# Reshaping a nanobody against L-rhamnose mutarotase

The surface this nanobody covers on Microbacterium L-rhamnose mutarotase is made of two helical stretches and the loops beside them. Nonpolar side chains lie in the middle, with acidic and basic ones around them.

The target sequence: MITVGRRTRIRPGHEADYARIHARVPEAVASAIHRSGVVRWHIWLDGSTLFHSIDTTAGYAAFLDEIGALGPVDPAWDAVIADLLESGPDDDRVLELVWALDDAGQHGGVQP

The starting nanobody: EVQLVESGGGLVQAGGSLRLSCVASGIGSNIDYMAWYRQPPGNERDWVATIARRGIVYADSVKGRFTVSRDNAKNTLYLQMNSLEPEDTATYYCWDIGRKIWGQGTLVTVSS

Structure prediction before any mutation:
Amino acid sequence: MITVGRRTRIRPGHEADYARIHARVPEAVASAIHRSGVVRWHIWLDGSTLFHSIDTTAGYAAFLDEIGALGPVDPAWDAVIADLLESGPDDDRVLELVWALDDAGQHGGVQP
Amino acid sequence: EVQLVESGGGLVQAGGSLRLSCVASGIGSNIDYMAWYRQPPGNERDWVATIARRGIVYADSVKGRFTVSRDNAKNTLYLQMNSLEPEDTATYYCWDIGRKIWGQGTLVTVSS
Repeated sequence: MITVGRRTRIRPGHEADYARIHARVPEAVASAIHRSGVVRWHIWLDGSTLFHSIDTTAGYAAFLDEIGALGPVDPAWDAVIADLLESGPDDDRVLELVWALDDAGQHGGVQP
Repeated sequence: EVQLVESGGGLVQAGGSLRLSCVASGIGSNIDYMAWYRQPPGNERDWVATIARRGIVYADSVKGRFTVSRDNAKNTLYLQMNSLEPEDTATYYCWDIGRKIWGQGTLVTVSS
């Protein structure tokens, strides 16, 4: 299992809308995410910033390839998400893993 | 409880125009995040447009012919349909994205 950290940003003034709307995503979207190799996806909100923890079976790149190959699953949902989130160059980033601890021990972060 | 009521459907000749309305009512109702869908006879519902706070996104099949507008004072969403074609024949529904509520639909029939 490969865990990815991701940070996105809510457009200012849309935080309550995001929390309400994203409390439940369309079933087809959730199903597509699962079929594309995501085991677990948590999203935390801090101010306008969203922190994501995504557990994948084959890695984030494989997930993106698989879900992209499905084509648009729910265009209406895509349009809503595009309205709620900032889309600038600094507003959606895969985060650098610094440290992890599990039952097997400690694991280092960034791979040079 | 929020309710959505569509109206304005009917029979129209190819090349003609219609304007549909969707009135949202009930405590807490608003039209900030809405969608128009249509269901052709014997087919699944197809996405037509998504309406959000920052703007409106249209399906390619209706872009340039259909225009969405809203009247927040009347809590009403409109779909202006121009240059209608027989393939636009469908029952048209409005959808509250956050509350996951459908209207009852209004039938549009475009004759050749």

Residues are numbered sequentially along each chain, without an antibody numbering scheme. On the target, one stretch presents Asp17, Arg20 and Ile21, while the other runs from Pro75 to Leu84. Arg11, His14 and Arg24 sit in neighbouring loops.

Every structure and outcome here is a model's prediction, and none has been checked by experiment. Each mutant is compared with the template, the best design up to that point.

## Y33L

What happens when leucine replaces Tyr33 in the nanobody's CDR1? The mutant is a much poorer predicted binder. Tyr33 lies against the target's Asp17, Ile21, Asp83 and Leu84 and hydrogen-bonds to Asp83. With leucine, no reliable complex emerges, probably because it has neither the ring's reach nor its hydroxyl.

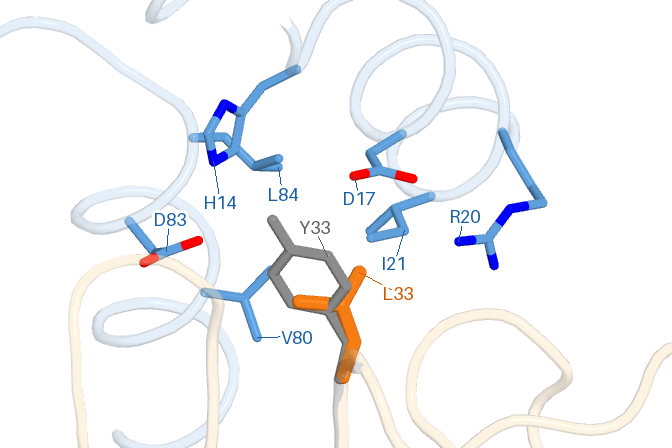
Y33L laid onto the template's pose near Asp17, Ile21, Asp83 and Leu84, with the old side chain gray, the new one orange and target residues blue. In every panel, a dashed line is a polar contact in that particular model; only those that persist from model to model count as bonds in the text.

## R54P

How does proline do in place of Arg54 in CDR2? It makes a far poorer predicted binder, with no dependable placement on the target. Arg54 rests on the target's Arg11, despite their like charges, and on Asp83, to which its backbone also hydrogen-bonds. Proline removes that long side chain and may distort the loop too.

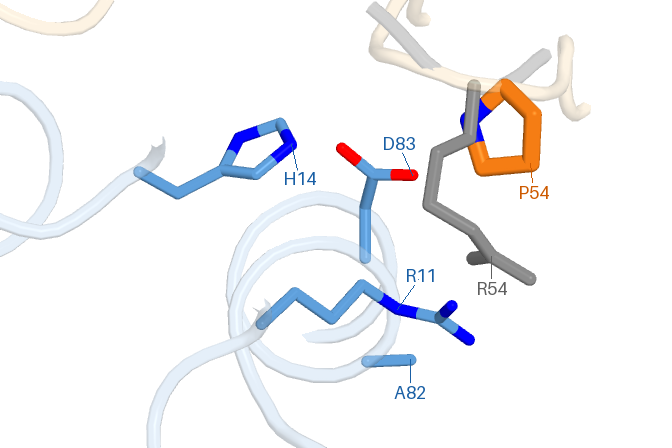
R54P beside the target's Arg11, His14 and Asp83.

## G98Y

And tyrosine for Gly98 in CDR3? This is a poorer predicted binder. Glycine only grazes the target's Arg20 and Ile21, whereas tyrosine presses on both and on Asp17, with a hydrogen bond to the latter. However, the nanobody's Tyr33 loses touch with Leu84, and its Lys100 loses a hydrogen bond to the Arg24 backbone. So large a side chain may nudge the rest of the binder out of place.

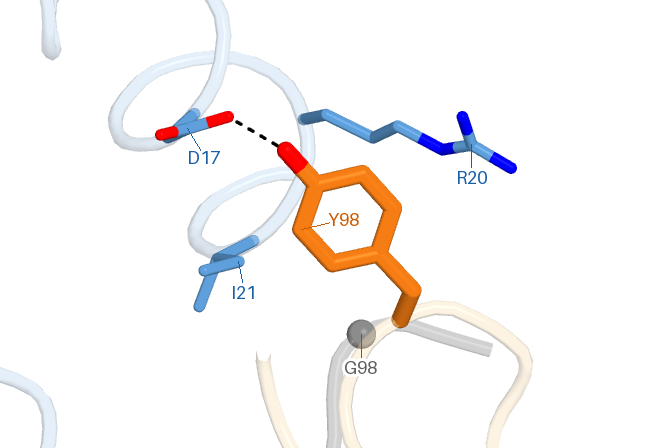
G98Y with the target's Asp17, Arg20 and Ile21.

## Y33I

What does isoleucine do at position 33? The result is a much poorer predicted binder whose pose is uncertain. Like leucine, isoleucine is nonpolar but cannot reproduce tyrosine's hydrogen bond to the target's Asp83, and it is probably too short to span Ile21 and Leu84.

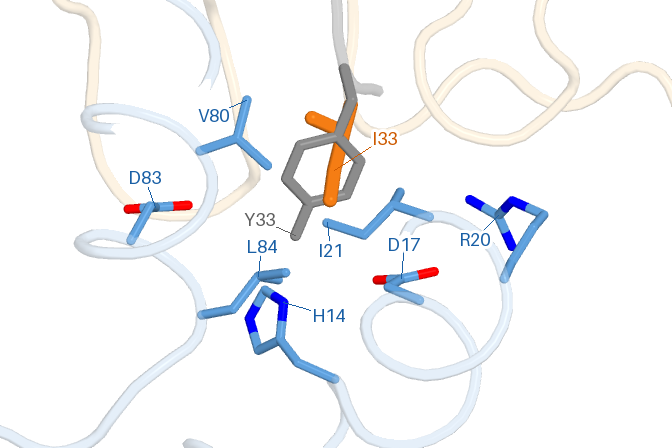
Y33I near the target's Asp17, Ile21, Asp83 and Leu84.

## T50Y and G55S

What comes of changing Thr50 to tyrosine and Gly55 to serine, both in CDR2? Together they give a far poorer predicted binder that cannot be placed with confidence. Thr50 sits against the target's Ala79, and Gly55 just brushes Asp83. Tyrosine might crowd the helix, or serine might strain the turn, but the two effects cannot be separated.

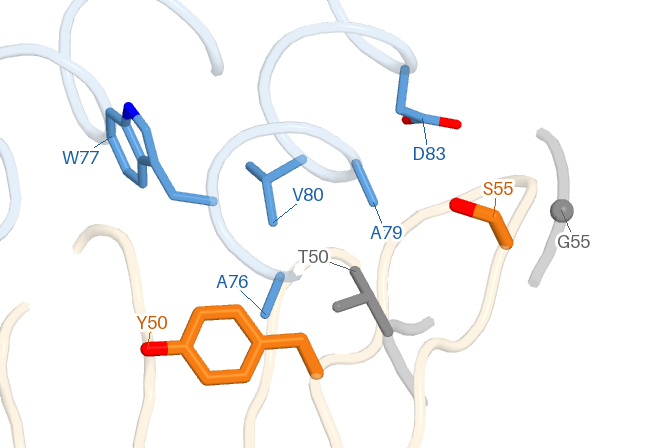
T50Y and G55S near the target's Ala79, Val80 and Asp83.

## A52L and G98Q

How about leucine for Ala52 in CDR2 along with glutamine for Gly98 in CDR3? This mutant is a better predicted binder and becomes the template. Alanine touches only the target's Asp83, while leucine also covers nonpolar Ala79 and Val80. Gln98 turns glycine's glancing contact into real packing on Arg20 and Ile21 and hydrogen-bonds to Arg20.

Elsewhere, the nanobody's Arg53 gains a backbone hydrogen bond to Asp83 and its Ile97 reaches Ile21, while Thr50 leaves Ala79. Both substitutions plausibly fill spare room, and neither can take the credit alone.

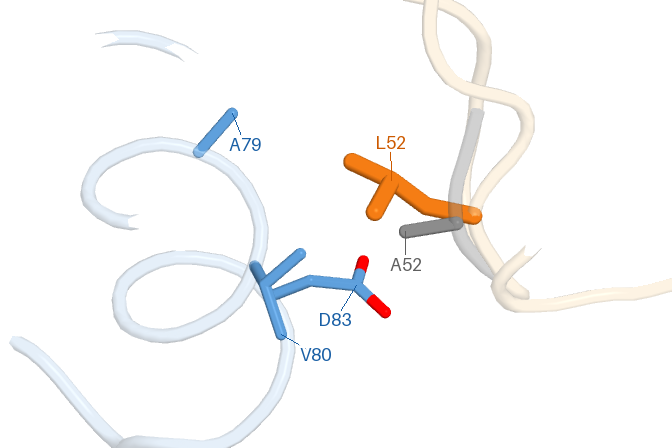
A52L beside the target's Ala79, Val80 and Asp83.

## L52T

What if Leu52 becomes threonine? That gives a much poorer predicted binder, with no convincing pose. Leucine's packing on the target's Ala79, Val80 and Asp83 is at stake, but size is unlikely to be the whole story, since alanine is accommodated in the starting design. Threonine's hydroxyl or its branching near the backbone may suit this spot badly.

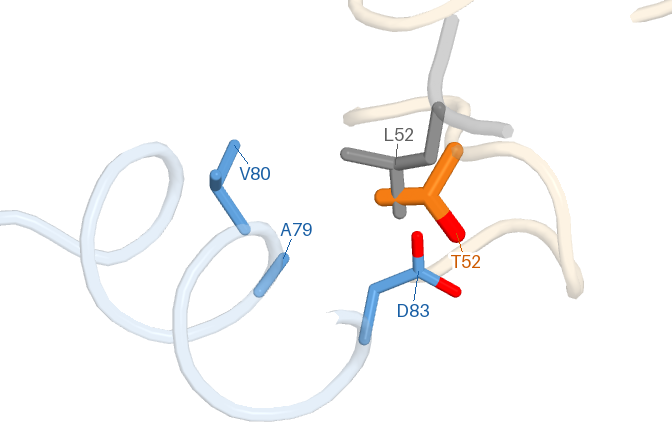
L52T with the target's Ala79, Val80 and Asp83.

## R54P with Leu52 and Gln98

How does proline at position 54 fare in this template? Once more it is a far poorer predicted binder, and the complex is left unresolved. Arg54 still leans on the target's Arg11 and Asp83, and the added packing elsewhere apparently cannot make up for its loss.

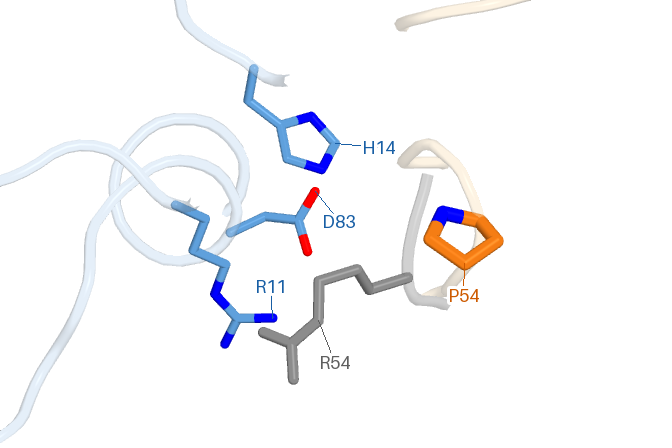
R54P near the target's Arg11, His14 and Asp83.

## Y33R

What about arginine in place of Tyr33? The mutant is a much poorer predicted binder and has no trustworthy pose. Arginine could in principle pair with the target's Asp17 or Asp83. Tyrosine also covers Ile21 and Leu84, though, and a flexible, charged side chain is probably a weak stand-in for its ring.

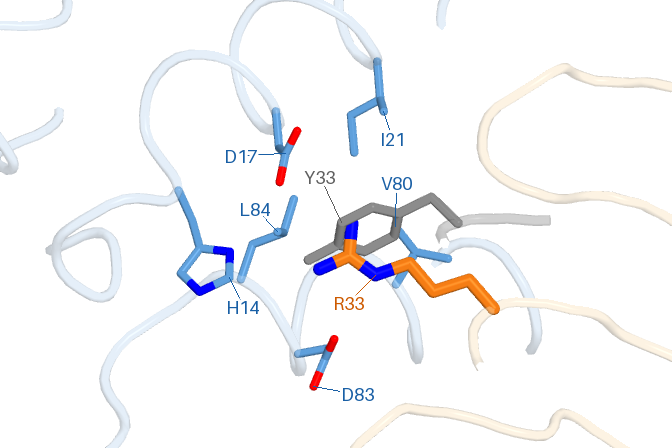
Y33R among the target's Asp17, Ile21, Asp83 and Leu84.

## L52H and R53Q

What follows when CDR2 takes histidine for Leu52 and glutamine for Arg53? A far poorer predicted binder results, without a clear binding mode. Histidine puts a polar ring where leucine meets the target's Ala79 and Val80. Glutamine gives up the charge behind Arg53's salt bridge to Asp17. Either or both could be responsible.

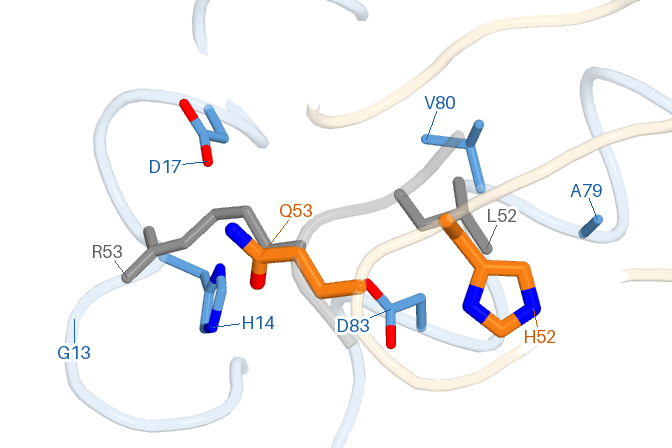
R53Q and L52H with the target's His14, Asp17, Ala79, Val80 and Asp83.

## R53D

What does reversing the charge of Arg53 do? The aspartate mutant is a better predicted binder and takes over as the template. Arginine's salt bridge to the target's Asp17 and its hydrogen bond to the Gly13 backbone disappear. Asp53 instead forms a salt bridge with Arg11 and a hydrogen bond to His14. It keeps the packing on His14 and the backbone bond to Asp83, although it brings a like charge near that residue.

The nanobody's Arg54 now pairs with Asp83 through a salt bridge rather than packing on it, and Tyr33 leaves Asp17. The likely advantage is complementarity: Asp53 and Arg54 each have an oppositely charged partner on the target.

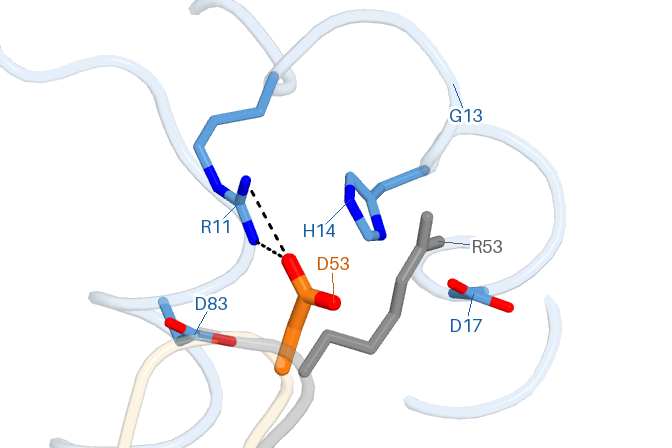
R53D with the target's Arg11, His14, Asp17 and Asp83.

## L52R

How does arginine compare with leucine at position 52? It is a much poorer predicted binder, with no settled position on the target. Although Asp83 offers a nearby negative charge, leucine also lies over Ala79 and Val80. Burying a charge against those nonpolar target residues is probably costly.

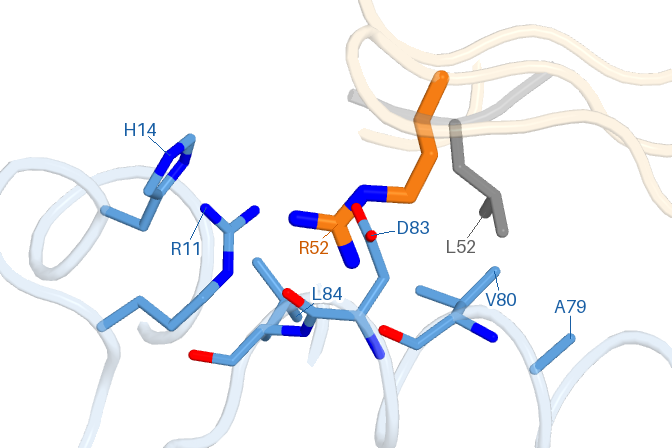
L52R laid onto the template's pose near the target's Ala79, Val80 and Asp83.

## Y33R with Asp53

And arginine at position 33, now that Asp53 is present? This too is a far poorer predicted binder, lacking a credible pose. In this template Tyr33 covers the target's Ile21, Val80, Asp83 and Leu84 and hydrogen-bonds to Asp83. That largely nonpolar setting seems no more welcoming to a charge.

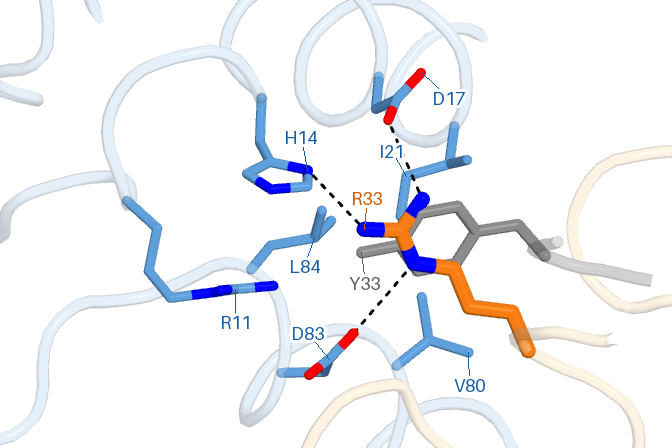
Y33R near the target's Ile21, Val80, Asp83 and Leu84.

## Q98H

What does histidine bring in place of Gln98 in CDR3? It yields a better predicted binder, which is carried forward. Glutamine here hydrogen-bonds to the target's Asp17 and Arg20 and touches Ile21. Histidine keeps the bond to Arg20, packs against Asp17 instead of bonding to it, and loses Ile21. These contacts do not explain the gain, though a compact, rigid ring may simply fit well.

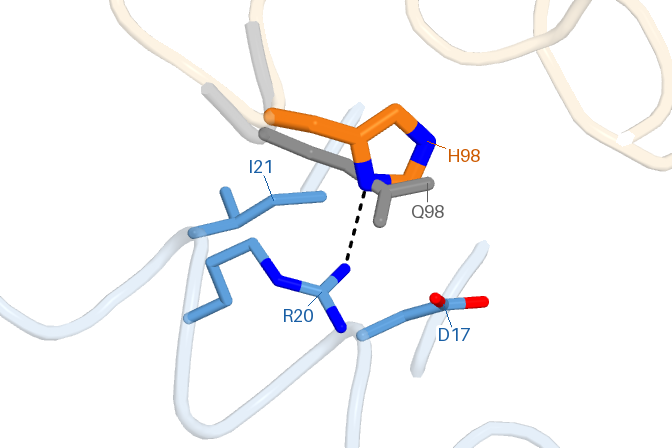
Q98H with the target's Asp17, Arg20 and Ile21.

## I97F

What happens when phenylalanine replaces Ile97 in CDR3? The mutant is a better predicted binder and is the new template. Isoleucine touches the target's Ile21 and Val80, and phenylalanine keeps both while reaching Ala76 and Trp77. The ring probably fills this nonpolar patch between the helices more completely.

Other nanobody residues gain contacts as well. Tyr33 hydrogen-bonds to Arg11, framework Trp47 packs on Pro75, and Lys100 bonds to the Arg20 backbone.

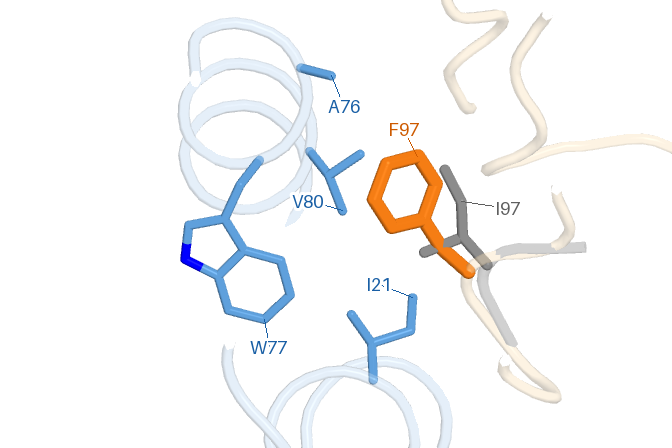
I97F among the target's Ile21, Ala76, Trp77 and Val80.

## K100R

How does arginine do for Lys100 in CDR3? It is an equally good predicted binder, more or less, so the template keeps lysine. Lys100 hydrogen-bonds to the backbone of the target's Arg20 and Ile21 and rests on Arg24. Arginine loses only the Ile21 bond, suggesting that either long, basic side chain can serve at this helix end.

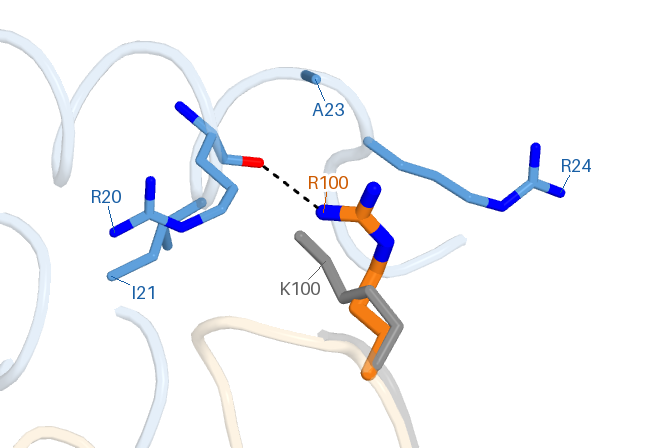
K100R beside the target's Arg20, Ile21 and Arg24.

## D53E

What if Asp53 is lengthened to glutamate? The mutant is a comparable predicted binder, and aspartate stays. Glutamate loses the hydrogen bond to the target's His14 but retains the packing there, the Arg11 salt bridge and the backbone bond to Asp83. Charge appears to matter more than exact length.

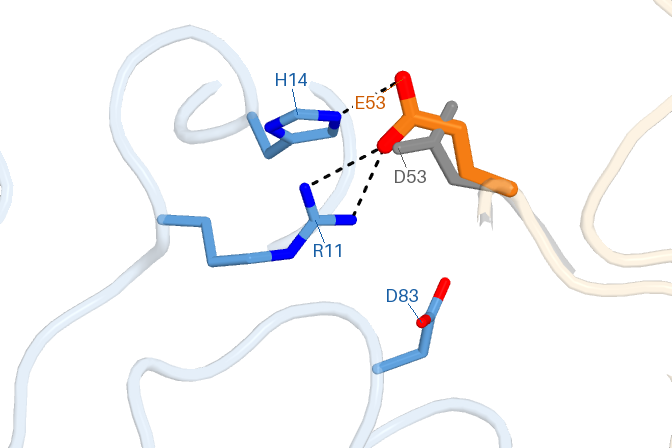
D53E with the target's Arg11, His14 and Asp83.

## R54F

What about phenylalanine for Arg54 in CDR2? It makes a much poorer predicted binder, for which no firm pose is found. Phenylalanine removes the like charge beside the target's Arg11, but also the salt bridge to Asp83. Taken with the proline mutants, this suggests that the arginine side chain itself is valuable here.

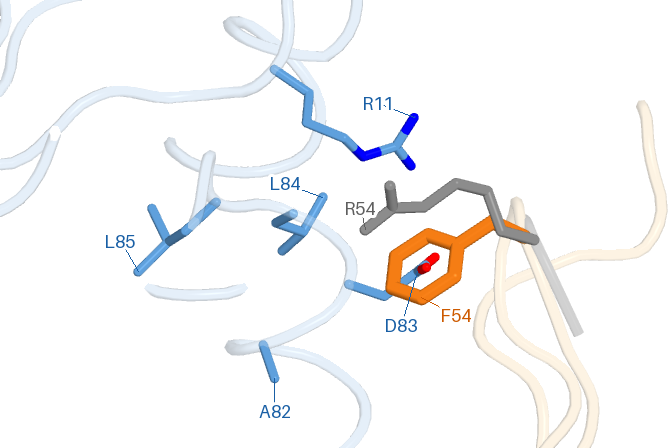
R54F laid onto the template's pose near the target's Arg11, Asp83 and Leu84.

## K100L

How does leucine compare with Lys100? It is a poorer predicted binder. Leucine still rests on the target's Arg24, but its side chain cannot hydrogen-bond to the backbone of Arg20 or Ile21. Since arginine keeps one such bond and holds its ground, a donor probably matters here.

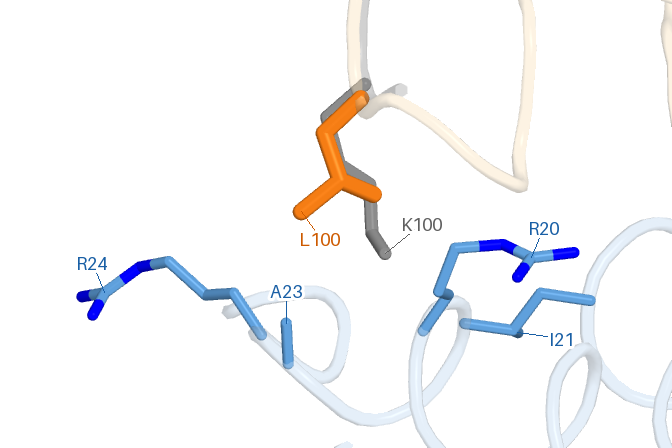
K100L beside the target's Arg20, Ile21 and Arg24.

## A52L, R53D, I97F and G98H together

The best design overall carries these substitutions relative to the start. It is a far better predicted binder than the starting nanobody, and its interface is modelled with confidence.

Its sequence: EVQLVESGGGLVQAGGSLRLSCVASGIGSNIDYMAWYRQPPGNERDWVATILDRGIVYADSVKGRFTVSRDNAKNTLYLQMNSLEPEDTATYYCWDFHRKIWGQGTLVTVSS

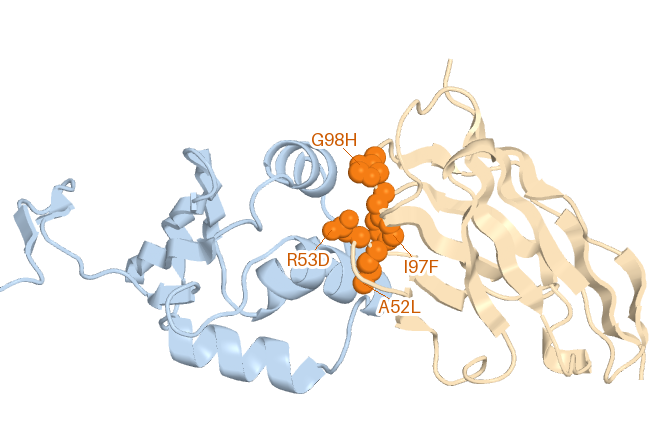
The final complex, with the target pale blue, the binder pale orange and the side chains that differ from the start as orange spheres.

## What this target wants from a binder

The predictions favor close coverage of the target's nonpolar centre. The binder's Tyr33 spans Ile21, Val80 and Leu84 while hydrogen-bonding to Arg11 and Asp83. Phe97 adds an aromatic ring against Ala76 and Trp77, and Leu52 covers Ala79 and Val80. Trp47 and Val57 lie along the same helix, though neither is varied here.

Around that centre, the predictions favor matched polar groups: an acid at binder position 53 for the target's Arg11, arginine at 54 for Asp83, histidine at 98 beside Asp17 and Arg20, and lysine or arginine at 100 for the backbone at the helix end.

They argue against leucine, isoleucine or arginine at 33, threonine or arginine at 52, proline or phenylalanine at 54, tyrosine at 98 and leucine at 100. The pairs T50Y with G55S and L52H with R53Q are also best avoided, though the blame within each is unknown. Above all, the modelled interface favors keeping Tyr33, Leu52 and Arg54, which all meet the target's Asp83.